The target was a DUF6759 domain-containing protein from Chryseobacterium, possibly a single domain of the full protein. Its binding site combined a helical surface with neighbouring strands, whose exposed backbone was available for hydrogen bonding.

Target sequence: MNPAAQTEREYQALIKTYKPETTDVLNSLLNDSSNSPNVSVSVENKSNCNMVLTISGNNYFKKIPIAANKTGSAMVPKNQNYNLSGMLCNSVYQKTKYIAGSFSIKLSN

Starting minibinder, 64 residues: VKEEDLQELLKWLDTMDGGDEVAANMMAKADKMSPAARDAYLKDKIGRYKKYMAELGEEEIKLH

Structure prediction before any mutation:
Amino acid sequence: MNPAAQTEREYQALIKTYKPETTDVLNSLLNDSSNSPNVSVSVENKSNCNMVLTISGNNYFKKIPIAANKTGSAMVPKNQNYNLSGMLCNSVYQKTKYIAGSFSIKLSN
Amino acid sequence: VKEEDLQELLKWLDTMDGGDEVAANMMAKADKMSPAARDAYLKDKIGRYKKYMAELGEEEIKLH
């Protein structure tokens, strides 16, 4: 099984049992008044493949399924380092980033 | 409410995973309000969106 097919299986498994965090982020953004210790991390999947974004940091770990040509989001505690990783079709994305404010990445291949 | 601002918000929601449901719920709620309440409600949502976008850091990465 190639990496893109493994990612698709993981994506499909996650959407069956996981409440979409991006929807919760959007509802919080539009409806809640927020002085929050958290900020948003968004990743735009500019590909025709579904992906799974892994966000890991100090006392934080999330896997976020992101549909092809859509943007996925999570709220993360601010002011710490995170490892962001995933497969964009057959390309590997990995980055360590200190996150102090809301941040968006457009990933393409 | 400026129609172009509302369309910008709706278009942005359409790019987000699950955003079509959020947009549909927002508009369904707005459509049940009086005209004045609808205007205030949508202006509030547009204002929140604009503040978020103004504060958002952005990066583009093309993978090999």

All structures and binding outcomes here were computed, and none was measured in an assay.

At the start, the binder's three helices and first loop faced target Thr22, Leu26, Leu29, Leu30 and Thr71, while its C-terminal strand ran alongside target Ser102 to Ser108. Each step made one or more swaps in the template, the best design up to that point, and was compared with it.

Step 1, p.Asp17Leu/p.Tyr52Lys, ranked far lower in predicted binding. Binder Asp17, in the first loop, had made a backbone hydrogen bond with target Thr71. Binder Tyr52, in helix 3, had packed against target Leu29 and hydrogen-bonded to Ser40. The variant could not be placed reliably on the target, so its contacts were unknown, and neither swap could be blamed alone.

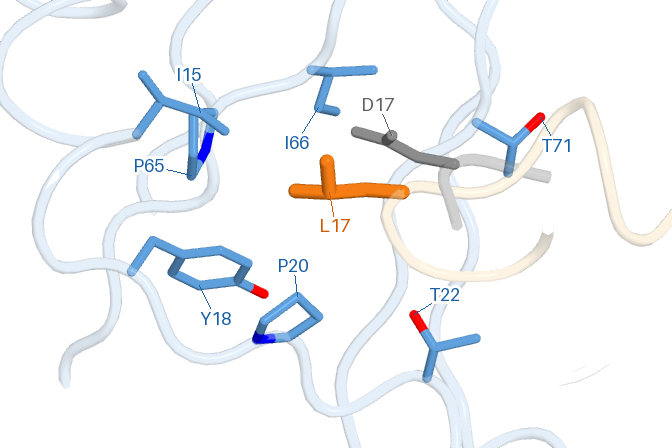
The p.Asp17Leu swap, with the old side chain gray, the new one orange and target residues, including Thr22, Ile66 and Thr71, blue. Only one of the repeated predictions is pictured each time, with dashes for its possible hydrogen bonds; only those that persist from model to model count as bonds in the text.

In step 2, p.Lys62Thr reduced predicted binding. Lys62, in the binder's strand, had only grazed target Ser108 and Asn109, whereas threonine formed a hydrogen bond to Ser108. The contacts did not explain the decline, and an added hydrogen bond was evidently no guarantee of a better rank.

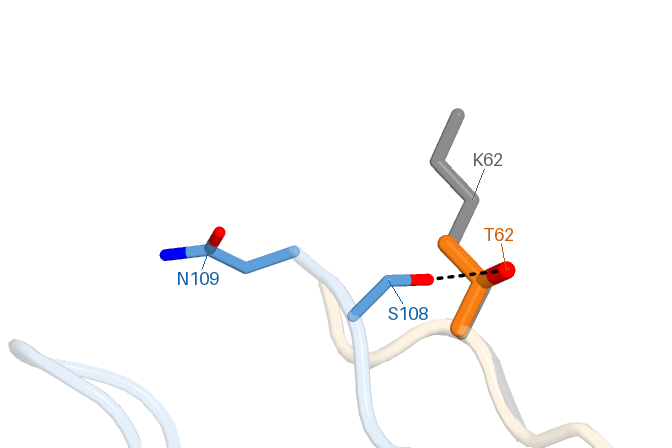
The p.Lys62Thr swap beside target Ser108 and Asn109.

With p.Tyr52His in step 3, predicted affinity was lower. Histidine still rested on target Leu29 but lacked tyrosine's hydrogen bond to target Ser40, and binder Trp12 also lost contact with Leu29. The shorter side chain probably could not span both the hydrophobic and the polar partner.

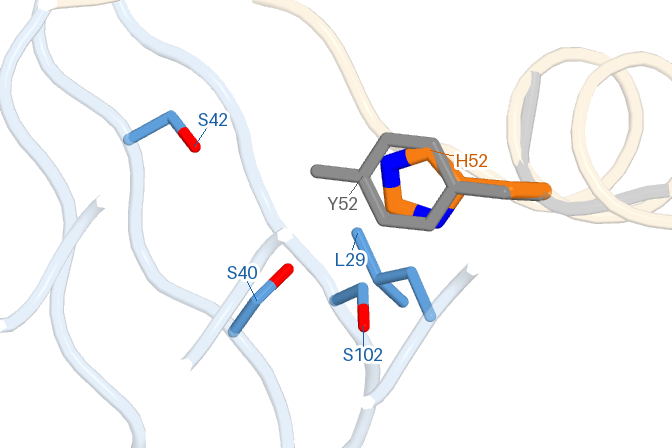
The p.Tyr52His swap among target Leu29, Ser40, Ser42 and Ser102.

Step 4 introduced p.Arg48Ile/p.Tyr52Met, which was predicted to weaken binding greatly. Arg48, in binder helix 3, had lain against target Leu30 and Asn31 and hydrogen-bonded to the backbone of Leu30 and Asp32. Isoleucine has no side-chain donor for such bonds, and methionine lacks tyrosine's hydroxyl. Either loss may have mattered, but the swaps came together and yielded no trustworthy model of the complex.

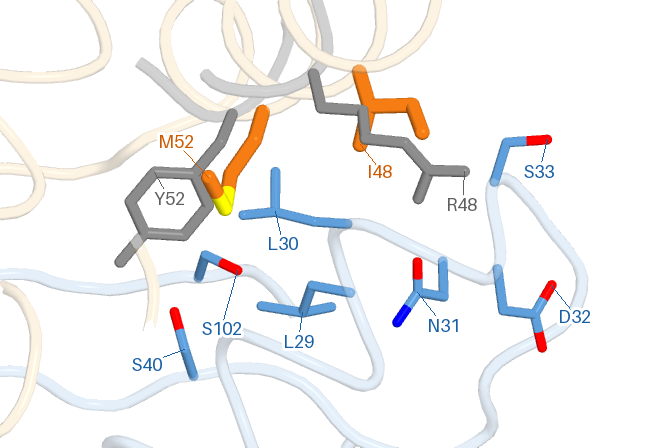
The p.Arg48Ile/p.Tyr52Met swaps near target Leu29, Leu30, Asn31, Asp32 and Ser40.

For p.Glu59Arg/p.His64Tyr, step 5, predicted binding was essentially unchanged. In the binder's strand, arginine gave up glutamate's salt bridge with target Lys95 and its backbone bond with Ser104, kept the contacts with Phe103 and Lys106, and added packing on Ile105. Tyrosine preserved the binder's C-terminal backbone bond to target Ser91. Elsewhere, binder Tyr52 and Leu56 packed more widely on the target's strands, while binder Trp12, Asp14 and Thr15 lost contacts. Gains and losses may have cancelled, and the template was kept.

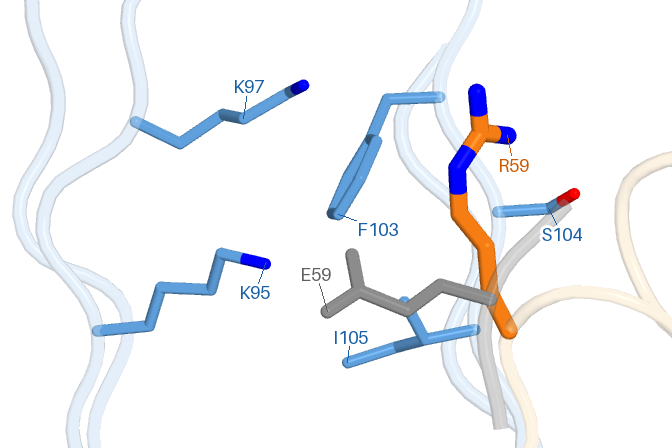
The p.Glu59Arg swap near target Lys95, Lys97, Phe103, Ser104 and Ile105.

The swap in step 6, p.Leu9Trp, came out behind in the prediction. Position 9, in binder helix 1, only brushed target Leu30 with either side chain. Binder Met26 gained contact with Leu30, and binder Trp12 lost its packing on target Leu29. The bulky ring may have unsettled the binder's helices without adding a useful contact of its own.

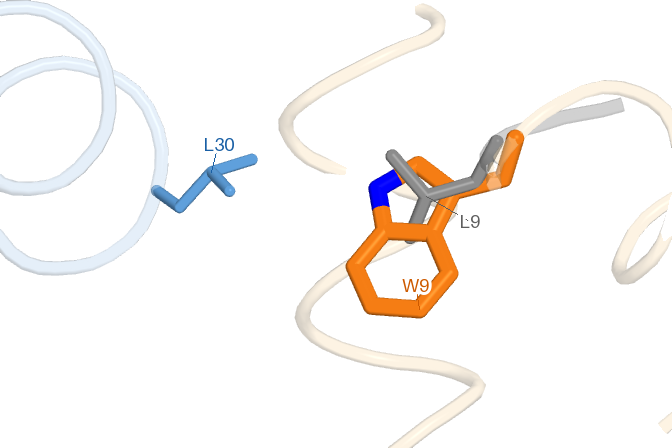
The p.Leu9Trp swap next to target Leu30.

In step 7, p.Leu9Glu/p.Lys45Ala ranked about level with the template and was not adopted. Glutamate remained at the fringe of target Leu30. Lys45, in binder helix 3, had packed on Leu30 and hydrogen-bonded to its backbone and to target Asn31, and alanine retained only a faint touch on Leu30. Binder Trp12 again left target Leu29, so that loss alone was unlikely to explain steps 3 and 6.

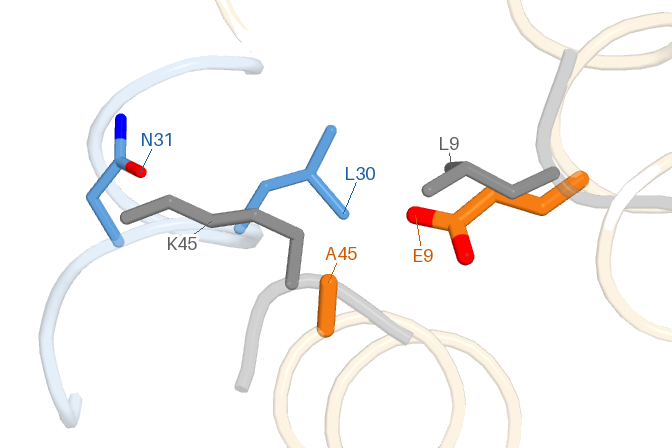
The p.Leu9Glu/p.Lys45Ala swaps beside target Leu30 and Asn31.

Step 8, p.Tyr52Phe, was predicted to weaken binding. The ring still packed on target Leu29 and now touched Ser102, but the hydrogen bond to target Ser40 was gone. Because phenylalanine differs from tyrosine only by the hydroxyl, this result, together with the histidine variant, suggested that the bond to Ser40 was valuable.

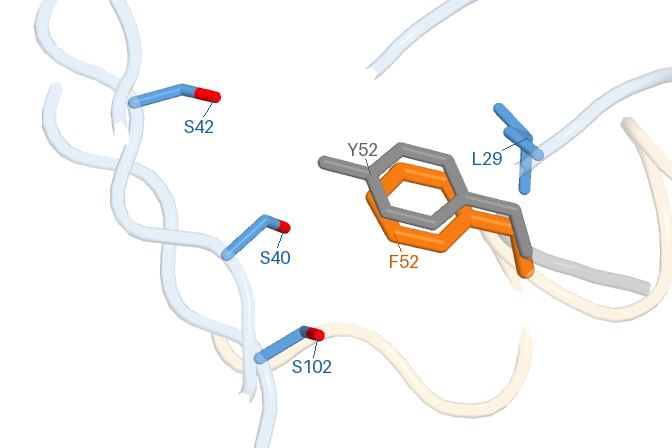
The p.Tyr52Phe swap among target Leu29, Ser40, Ser42 and Ser102.

With p.Thr15Ser in step 9, predicted binding was improved, and the variant became the template. Serine, at the end of binder helix 1, kept threonine's backbone hydrogen bond with target Thr71, and nearby binder Asp17 gained packing on target Lys70. Removing the methyl branch may have let the adjoining loop settle more comfortably against the target's strand.

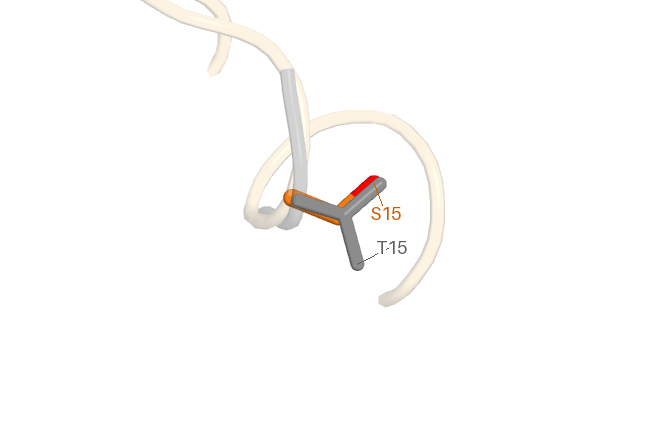
The p.Thr15Ser swap, with no target residue near enough to be drawn.

Step 10 made p.Leu56Val, and predicted affinity was lower. Leu56, in the loop leading into the binder's strand, had packed on target Ser102, Phe103 and Ser104, and the shorter valine no longer reached Ser104. Binder Tyr52 also lost its bond to target Ser40, and binder Asp17 its contact with target Lys70. In this template, the cost may have come partly from those indirect losses.

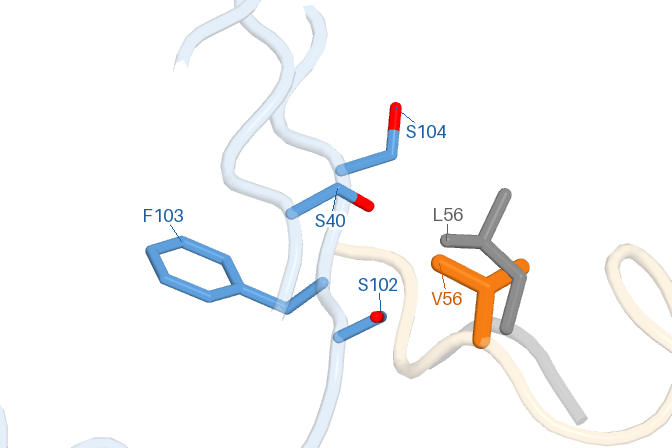
The p.Leu56Val swap near target Ser40, Ser102, Phe103 and Ser104.

Step 11 applied p.Lys45Ala alone, which left predicted binding about the same and the template in place. Alanine made no persistent contact with the target, giving up lysine's packing and hydrogen bonds at target Leu30 and Asn31. As in step 7, these looked dispensable, perhaps because binder Arg48 engaged the same stretch.

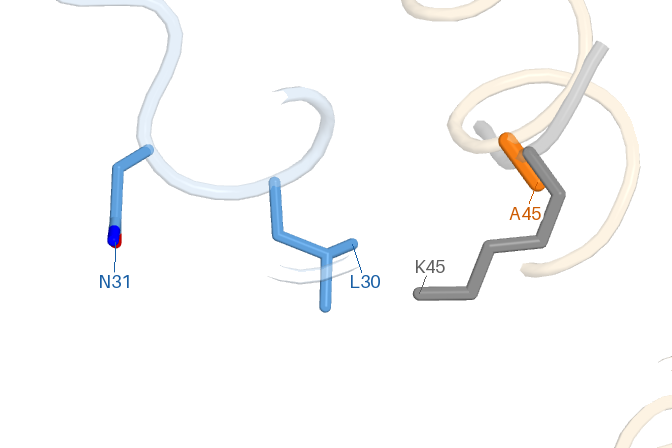
The p.Lys45Ala swap beside target Leu30 and Asn31.

In step 12, p.Val22Gln came out far behind in the prediction. Like valine, glutamine in binder helix 2 packed on target Thr23 and Leu26. However, binder Met16 lost contact with Leu26, and binder Asp17 with target Lys70. A longer, polar side chain probably fitted this hydrophobic spot poorly and displaced the neighbouring loop.

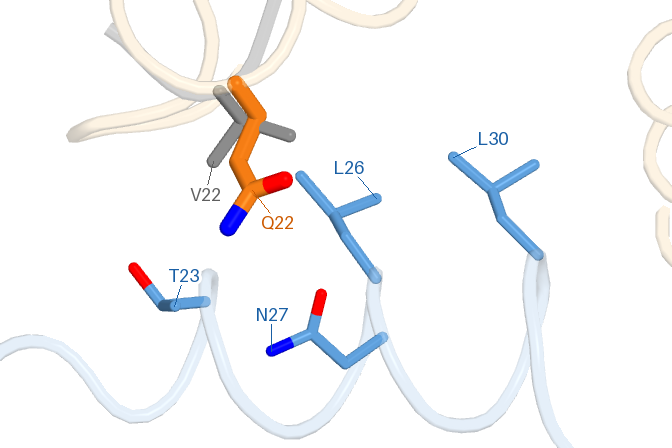
The p.Val22Gln swap facing target Thr23, Leu26, Asn27 and Leu30.

The pair in step 13, p.Glu55Asn/p.Ile61Lys, was predicted to strengthen binding and was carried forward. Position 55, at the end of binder helix 3, only skimmed target Ser102 before and after. In the strand, lysine kept isoleucine's backbone bonds with target Lys106 and Ser108, and its long aliphatic stem still packed on Tyr93 and Leu107. It lost contact with target Ile105, which binder Glu59 picked up. These small changes did not clearly explain the gain, and neither swap was tested separately.

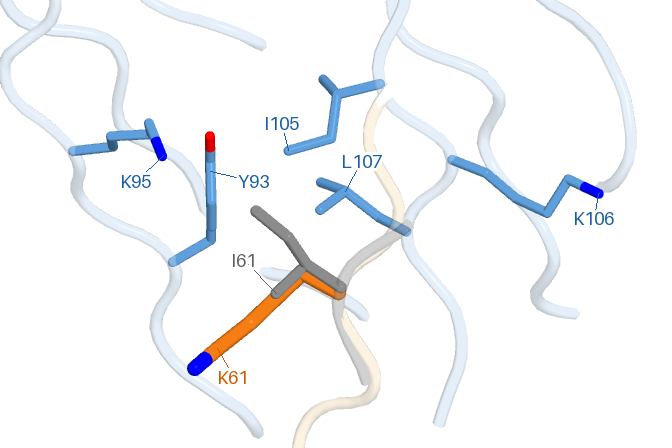
The p.Ile61Lys swap near target Tyr93, Ile105, Lys106 and Leu107.

Step 14, p.Val22Pro, ranked lower than the template. Proline kept valine's packing on target Leu26 but not on Thr23, and binder Trp12 regaining target Leu29 did not make up the difference. Proline may also have strained helix 2. With glutamine failing to match it too, valine seemed to supply both the right shape and the right hydrophobicity.

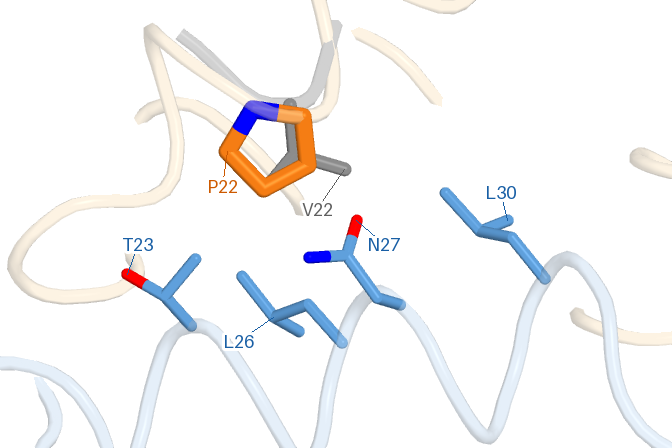
The p.Val22Pro swap facing target Thr23, Leu26, Asn27 and Leu30.

For p.Met16Phe in step 15, predicted affinity was higher, and this variant took over as the template. Methionine, in the binder's first loop, had packed on target Thr22, Leu26 and Thr71. Phenylalanine kept these contacts and extended to target Ser73. Binder Val22 also gained contact with target Asn27, and binder Arg48 a hydrogen bond to the backbone of target Asn31. The broad, rigid ring probably filled the space between the target's helix and strand more completely.

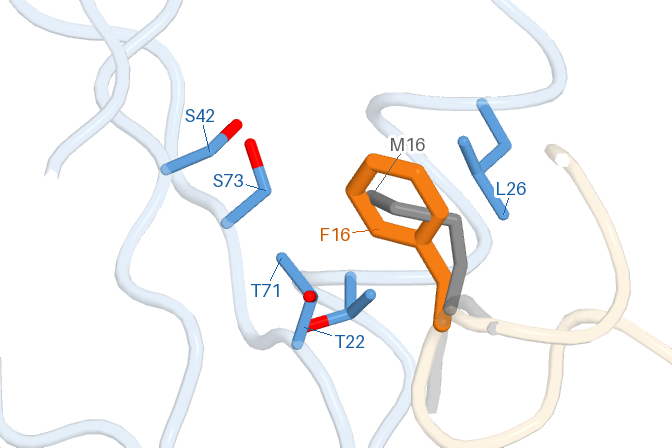
The p.Met16Phe swap among target Thr22, Leu26, Thr71 and Ser73.

Step 16 repeated p.Leu56Val on this template, and predicted binding was little changed, so leucine stayed. The binder shifted on the target, with valine packing on target Ser104 and Ile105 rather than leucine's Ser102 to Ser104. Among other changes, binder Arg48 gained a salt bridge with target Asp32, binder Leu13 left target Leu30, and binder Asp17 traded target Ala67 and Lys70 for Thr22. The new placement may have offset the smaller side chain, making the cost seen in step 10 dependent on context.

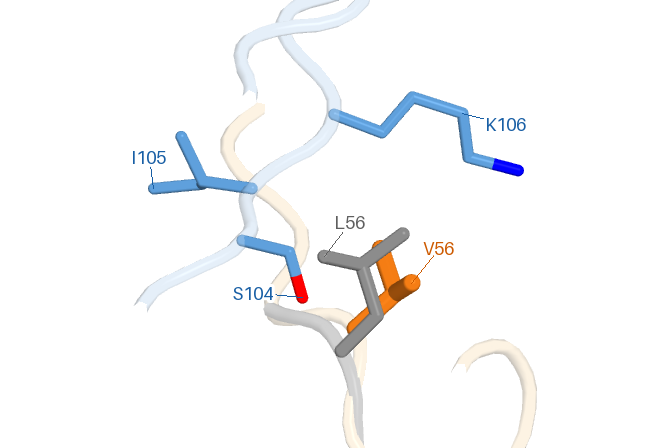
The p.Leu56Val swap near target Ser104, Ile105 and Lys106, with the old binder superposed on the new pose.

The best design overall came from step 15 and carried p.Thr15Ser/p.Met16Phe/p.Glu55Asn/p.Ile61Lys. It ranked far higher than the starting design in predicted binding, and its interface was modelled with confidence.

Final sequence: VKEEDLQELLKWLDSFDGGDEVAANMMAKADKMSPAARDAYLKDKIGRYKKYMANLGEEEKKLH

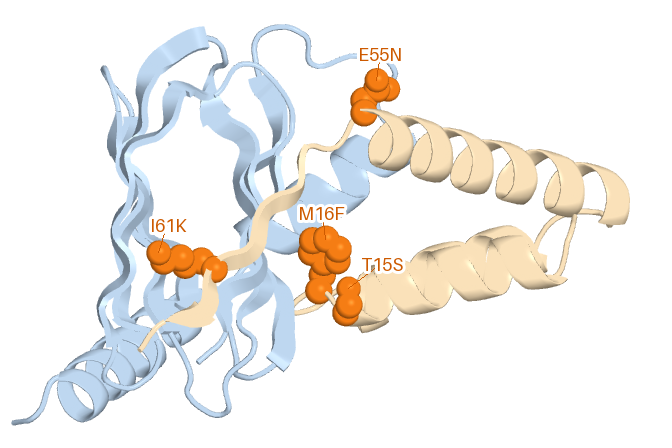
The final complex, with the target pale blue, the binder pale orange and side chains that differ from the start shown as orange spheres.

The predictions favored hydrophobic cover around target Leu26, with phenylalanine at binder position 16 and a compact valine at 22, alongside the untested Trp12 and Leu13. Serine was preferred to threonine at binder position 15. In helix 3, they favored Tyr52, with its ring on target Leu29 and its hydroxyl at target Ser40. Binder Arg48 bonded to the backbone of target Leu30 to Asp32, although its contribution was never isolated, while binder Lys45 was replaceable.

Along the target's edge strand, the favored design made backbone hydrogen bonds through binder positions 57, 59, 61 and 63, with binder Leu63 packed against target Leu88 and Tyr93. Lysine suited position 61, at least together with Asn55, and leucine was the safer choice at 56. The predictions argued against glutamine or proline at 22, tryptophan at 9, threonine at 62, and replacing Tyr52 with a residue unable to bond to target Ser40.